Scientist: The target is a bacterial enolase C-terminal domain-like protein: HADTPDAMREYVAKHRELGYLGHSVKIGAVDSEGGPVLDAERIKASLADQKPGEFFIVDANGGLTPEMALRIFRLLPKGLDFVLEAPCKTWRETKSLRQRCDVPFSLDEL

The starting nanobody, numbered sequentially along its chain, is: QVQLVESGGGVVQAGGSLRLSCAASGSSIRVLQMAWYRQAPGNVRRLVAAINLVTGKINYEDSVRGRFTISRDNAENTVSLQMNSLKPEDTAIYYCNVFVKNLRTGTRYNSWGQGTQVTVSS

Predicted structure:
Amino acid sequence: HADTPDAMREYVAKHRELGYLGHSVKIGAVDSEGGPVLDAERIKASLADQKPGEFFIVDANGGLTPEMALRIFRLLPKGLDFVLEAPCKTWRETKSLRQRCDVPFSLDEL
Amino acid sequence: QVQLVESGGGVVQAGGSLRLSCAASGSSIRVLQMAWYRQAPGNVRRLVAAINLVTGKINYEDSVRGRFTISRDNAENTVSLQMNSLKPEDTAIYYCNVFVKNLRTGTRYNSWGQGTQVTVSS
């Protein structure tokens, strides 16, 4: 699901046309060049046409280090409205990151 | 699958009030956002109010701001829409929408209620 920025924008637009308010998009696929820089472009493209009341989950599936996540955040425009899910592989890394940014995290209890 | 129970619709005179309620239930679900939409005859379905249950952020359509209030109920996964100072142009079918996560699979999806009619007579 971690596709090109343009494909992600089109995916979100298609779901919006179906009437969906909530959107989930993927980042954190680190098997190619562009890592945090490309992930920042993915987020910007996914949220580019965000409408009032839309809920965006940006799901990293544990694919980021705290340093990668902070680099992504530095590349983003201020005020983007999303919730970050599963940023890091471990709870310790996730806790460290949460203390160093204002981005809301999705915290699911199992 | 999430189940939605909508209530509170009806007929009311202009200037009156109604309170809509939407309760979401299901096994192994987490409700991430709840919203109210409305659809007037001959028009597309449009957002009225939404509440992000993760952040607490609330959004309103401009024409209802100050007259309608979306709020969490004490009951889990239940939201209400208090509609005051109702006008004939508020006449529509009101739909609850939820954005949910299936905690067993991790899959996220949207689900719609059946809709409830609100009719405001002049």
């Amino acid at each position: 699901h971690a596709d090109t920025p343009d494909a992600m924008r089109e995916y979100v637009a298609k779901h919006r046309e179906l009437g969906y308010l909530g959107h989930s998009v993927k980042i954190g696929a680190v098997d190619s060049e562009g890592g945090p820089v490309l992930d920042a472009e993915r987020i910007k493209a996914s949220l580019a046409d965000q409408k009032p009341g839309e809920f965006f989950i940006v799901d990293a599936n544990g694919g980021l280090t705290p340093e990668m996540a902070l680099r992504i955040f530095r590349l983003l425009p201020k005020g983007l409205d999303f919730v970050l899910e599963a940023p890091c592989k471990t709870w310790r890394e996730t806790k460290s990151l949460r203390q160093r940014c204002d981005v809301p995290f999705s915290l699911d209890e199992l | 699958q999430v189940q939605l129970v909508e209530s509170g619709g009806g007929v009311v005179q202009a200037g009156g009030s109604l309170r809509l309620s939407c309760a979401a239930s299901g096994s192994s679900i987490r409700v991430l956002q709840m919203a109210w939409y409305r659809q007037a005859p001959g028009n597309v379905r449009r957002l009225v109010a939404a509440i992000n249950l993760v952040t607490g952020k609330i959004n309103y359509e401009d024409s209802v701001r100050g007259r309608f209030t979306i709020s969490r109920d004490n009951a889990e996964n239940t939201v209400s829409l208090q509609m005051n100072s109702l006008k004939p142009e508020d006449t529509a079918i009101y739909y609850c929408n939820v954005f949910v996560k299936n905690l067993r699979t991790g899959t996220r999806y949207n689900s719609w209620g059946q809709g409830t009619q609100v009719t405001v007579s002049s």

Colleague: All structures and effects of sequence changes here are inferred from computational predictions, not measured.

Scientist: What does the first round do, with L32M in the binder's CDR1 and N59L in CDR2?

Colleague: Predicted binding is essentially unchanged, so the starting design remains the baseline. Methionine covers target Phe55 and Ile57 as leucine does, while binder position 59 trades target Gly53 for Pro52. Some extra CDR3 packing brings no net benefit.

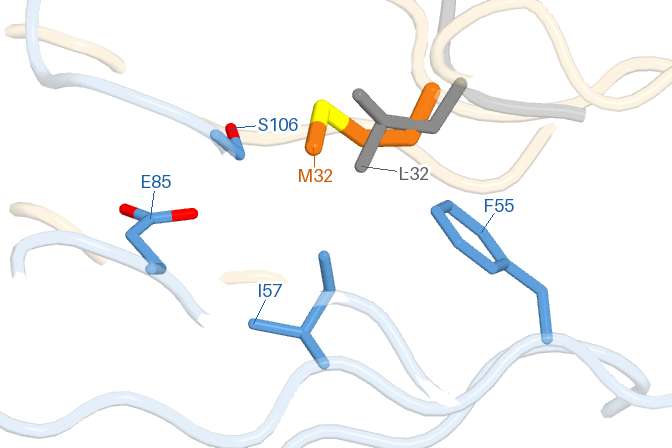
L32M with target Phe55, Ile57, Glu85 and Ser106, showing the old side chain in gray, the new in orange and the target in blue. Throughout, dashed lines are the polar contacts of just the one model drawn; the text goes by what most predictions agree on, which may be fewer bonds.

Scientist: What about Q33N in CDR1?

Colleague: It ranks far higher and becomes the baseline. Both amides hydrogen-bond to the backbone of target Gly53 and rest against Phe55. Elsewhere, binder Leu47, Ala50 and Asn97 now meet target Pro52, Gly53 and Leu21, respectively, though binder Leu32 leaves target Ile57. The shorter side chain may let the neighboring surfaces settle closer.

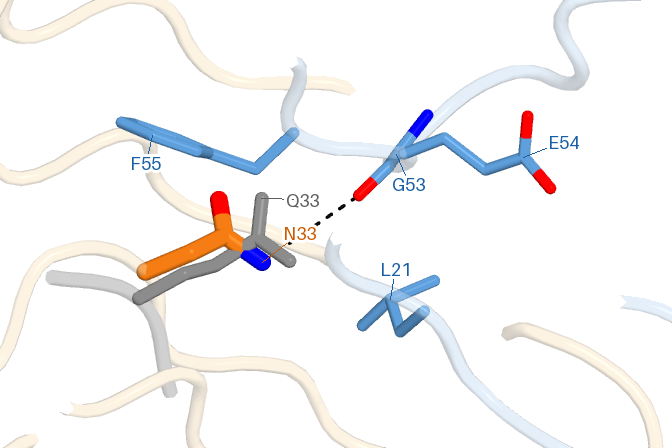
Q33N with target Leu21, Gly53, Glu54 and Phe55.

Scientist: And F99W together with N110G, both in CDR3?

Colleague: Predicted binding is reduced, and neither is kept. Tryptophan retains target Gly22 and Phe55 but loses His23. Glycine gives up the asparagine's contact with target Tyr20 and its hydrogen bonds to the Leu21 and Gly22 backbone. Either change could be responsible.

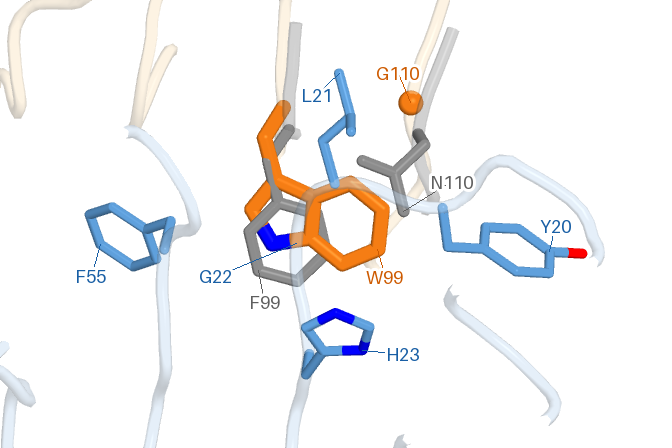
F99W and N110G with target Tyr20, Leu21, Gly22, His23 and Phe55.

Scientist: How does L32T in CDR1 fare?

Colleague: It ranks lower, so leucine stays. Threonine still touches target Phe55, but binder Ala50 and Val54 lose their contacts with target Gly53 and Phe55, and binder Arg108 loses its hydrogen bond to target Ser24. A small, polar residue branching near the backbone may support the surrounding interface less well.

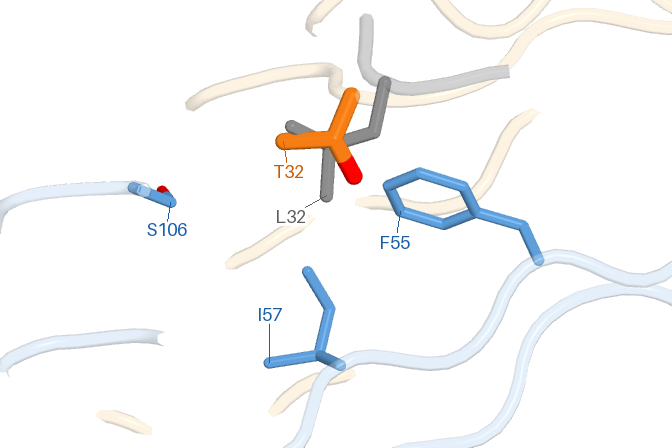
L32T with target Phe55, Ile57 and Ser106.

Scientist: Suppose T55Q in CDR2 comes with F99L in CDR3?

Colleague: The pair ranks far lower and is dropped. In the baseline, binder Thr55 lies against target Pro104, and binder Phe99 against target Gly22, His23 and Phe55. The variant cannot be placed reliably on the target, so its contacts offer no explanation, and this round cannot separate the two changes.

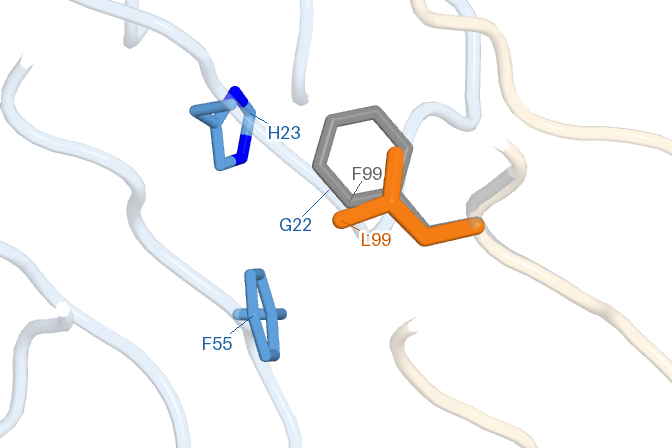
F99L, with the variant overlaid on the baseline's pose, beside target Gly22, His23 and Phe55.

Scientist: What happens with L103I in CDR3?

Colleague: Predicted binding is about the same, and the baseline stands. Leucine only grazes target Asp108, and isoleucine makes no consistent contact, so there seems to be little at stake in this swap.

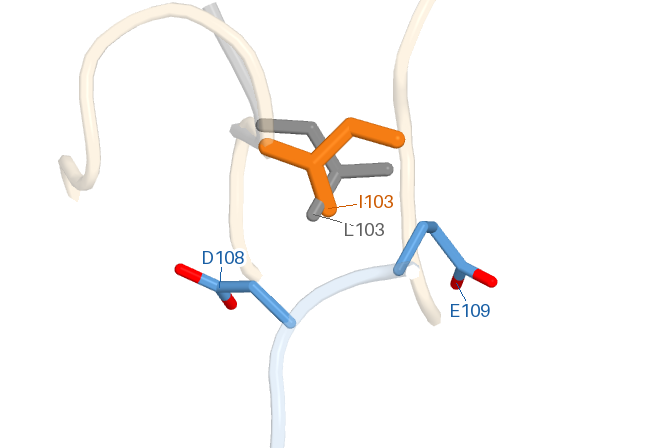
L103I with target Asp108 and Glu109.

Scientist: And A35L in CDR1?

Colleague: That change is predicted to diminish binding, so alanine stays. Alanine just brushes target Leu21, whereas leucine packs against it. The added contact does not explain the decline, though the space may be too tight for a larger residue.

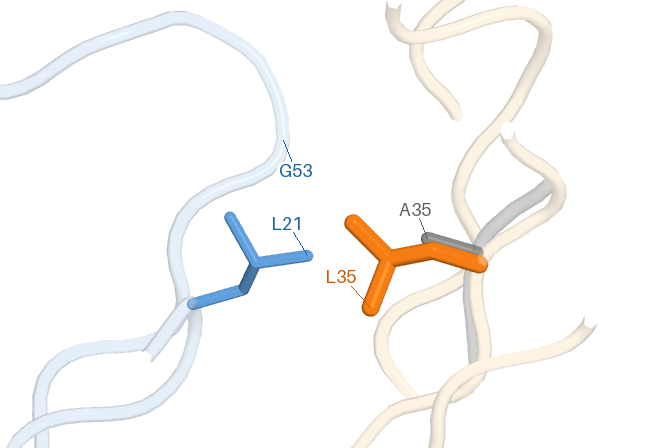
A35L with target Leu21 and Gly53.

Scientist: Where does F99Y in CDR3 rank?

Colleague: About level with the baseline, which keeps phenylalanine. Tyrosine lies against the same target residues, Gly22, His23 and Phe55. The shared ring probably does the work, with the hydroxyl merely tolerated.

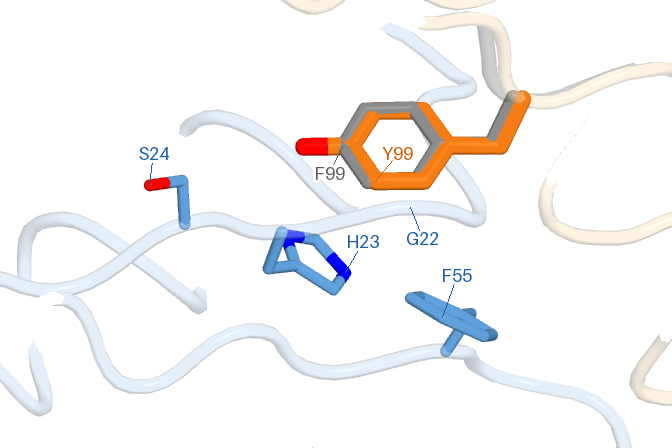
F99Y with target Gly22, His23, Ser24 and Phe55.

Scientist: What does L32F do in CDR1?

Colleague: It leaves predicted binding roughly unchanged and is not adopted. The ring keeps target Phe55 and also reaches Ile57, while binder Leu47 loses target Pro52. This hydrophobic patch appears to accept a larger side chain without rewarding it.

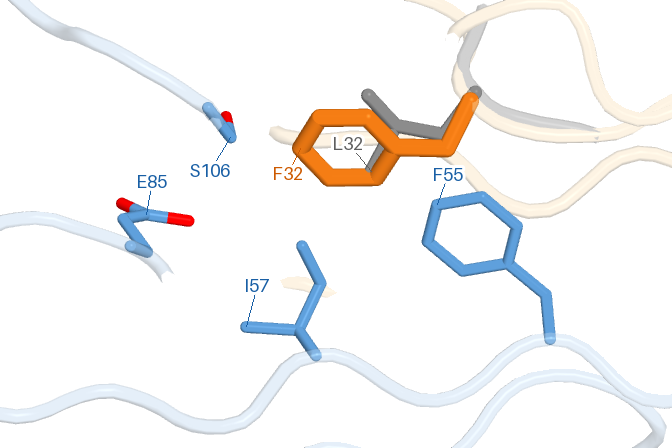
L32F with target Phe55, Ile57, Glu85 and Ser106.

Scientist: And L32G at the same position?

Colleague: Predicted binding is greatly reduced, so leucine remains. Glycine hardly reaches target Phe55. Binder Arg30 loses its hydrogen bond to the target's Leu107 backbone, and binder Leu47 and Ala50 leave target Pro52 and Gly53. New contacts with target Leu21, Glu85 and Ser106 do not compensate. Removing the side chain probably leaves a gap and loosens the loop.

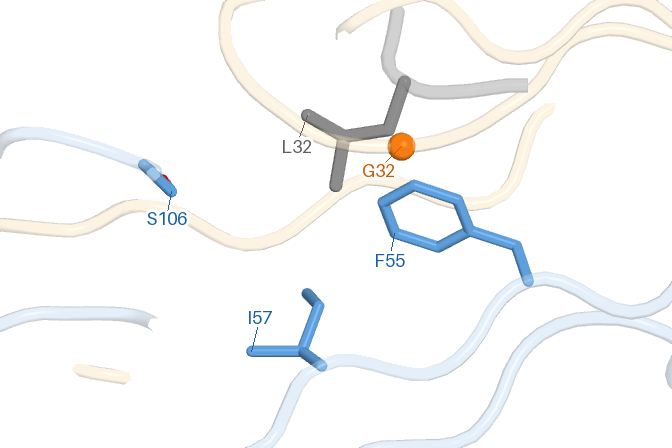
L32G with target Phe55, Ile57 and Ser106.

Scientist: How about L32I?

Colleague: It ranks far lower and is discarded. Leucine sits against target Phe55, but the isoleucine variant has no dependable modelled arrangement to compare. Since the two are equal in size, shape is a plausible cause: isoleucine, like threonine, branches at the beta carbon, right beside the backbone.

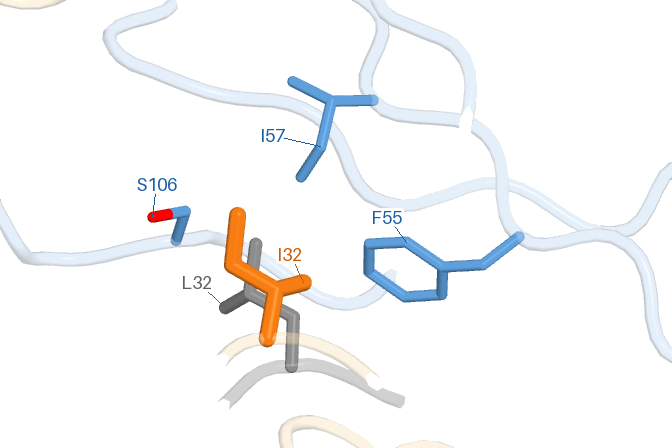
L32I with target Phe55, Ile57 and Ser106.

Scientist: What comes of R108F in CDR3?

Colleague: Predicted binding is improved, making this the baseline. Arginine forms salt bridges with target Asp59 and Glu85, hydrogen-bonds to Ser24 and touches Ile57. Phenylalanine gives up the polar bonds and lies across target Ser24, Ile57 and Glu85. Binder Leu32 regains target Ile57 and binder Lys101 packs against target Glu85, although the contacts gained with Q33N disappear. Salt bridges must repay the cost of stripping water from their charges, so a well-fitting ring may be worth more here.

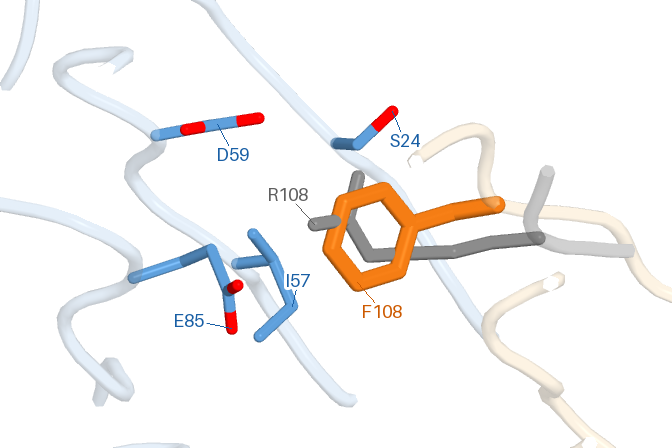
R108F with target Ser24, Ile57, Asp59 and Glu85.

Scientist: What does F99L in CDR3 do on its own?

Colleague: It is predicted to diminish binding sharply, so phenylalanine stays. Leucine keeps target Gly22 and Phe55 but loses His23, as tryptophan does. Binder Tyr37 gains a hydrogen bond to the target's Leu21 backbone and binder Phe108 reaches target Asp59, without making up the loss. A flat six-membered ring seems to fit this spot best.

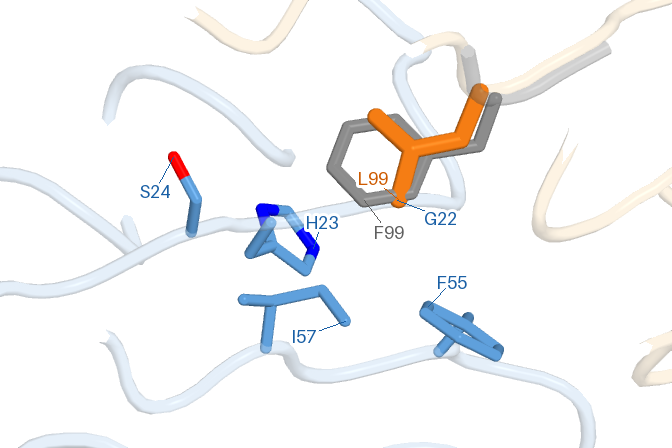
F99L with target Gly22, His23, Ser24, Phe55 and Ile57.

Scientist: And F108D in the same loop?

Colleague: That ranks lower and is not kept. Aspartate hydrogen-bonds to target Ser24, but it removes the ring's packing and puts a negative charge near target Glu85. Both lost packing and repulsion may contribute.

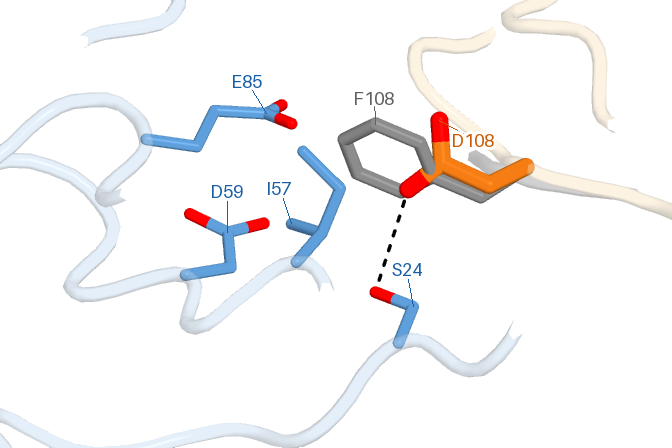
F108D with target Ser24, Ile57, Asp59 and Glu85.

Scientist: How does V54T in CDR2 compare?

Colleague: Predicted binding is reduced, and valine stays. Both residues touch target Phe55 and Val83, so the contacts alone do not explain it. Threonine replaces a methyl with a hydroxyl, which is probably costly to bury against these nonpolar neighbors.

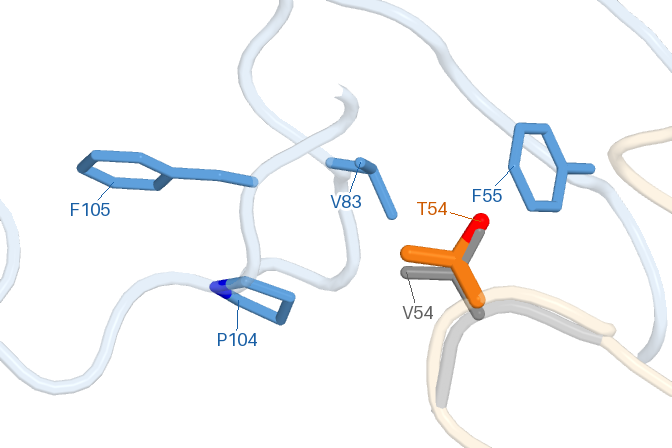
V54T with target Phe55, Val83, Pro104 and Phe105.

Scientist: What about N59Y in CDR2 with N97Q in CDR3?

Colleague: Together they are predicted to boost binding, and both enter the baseline. Tyrosine keeps the contact with target Gly53 and adds Pro52. Where binder Asn97 only skims target Leu21, the longer glutamine hydrogen-bonds to the backbone of target Gly19 and Leu21. Binder Asn110 also gains packing on target Gly22, while binder Tyr37 loses target Leu21. The benefit could come from either change or both.

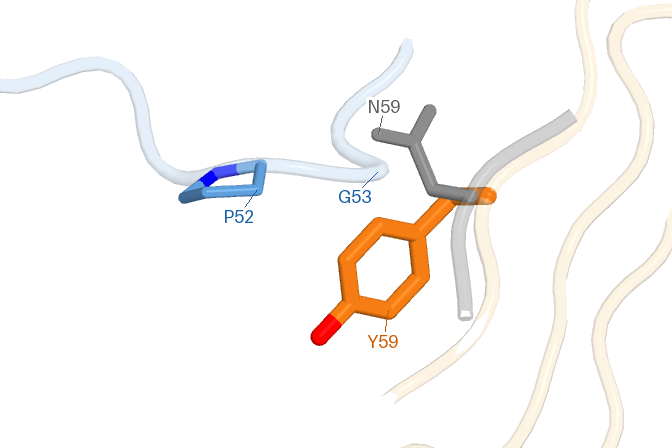
N59Y with target Pro52 and Gly53.

Scientist: Which design is best overall?

Colleague: The one carrying Q33N, N59Y, N97Q and R108F, which ranks far higher than the start and has a confidently predicted interface: QVQLVESGGGVVQAGGSLRLSCAASGSSIRVLNMAWYRQAPGNVRRLVAAINLVTGKIYYEDSVRGRFTISRDNAENTVSLQMNSLKPEDTAIYYCQVFVKNLRTGTFYNSWGQGTQVTVSS

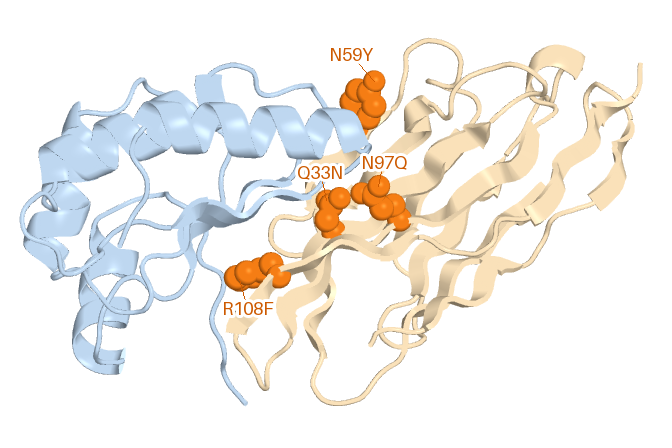
The final complex, with the target pale blue, the binder pale orange and side chains that differ from the start as orange spheres.

Scientist: So what does this target want from a binder?

Colleague: The predictions favor nonpolar packing around target Phe55 and Ile57. On the binder, that means a sizeable hydrophobic residue without beta branching at 32, valine at 54, phenylalanine or tyrosine at 99, and phenylalanine over arginine or aspartate at 108. Beside this patch, position 33 strongly prefers asparagine to glutamine.

They also favor binder Tyr59 and Gln97 as a pair, the first covering target Pro52 and Gly53 and the second bonding to target backbone. Binder Arg30 and Asn110 make further backbone hydrogen bonds, and salt bridges join binder Lys57 to target Asp81 and binder Lys101 to target Glu85 and Asp108, though no round isolates their value.

The predictions argue against glycine, threonine or isoleucine at binder position 32, leucine at 35 or 99, a hydroxyl at 54, and a negative charge at 108, next to target Glu85.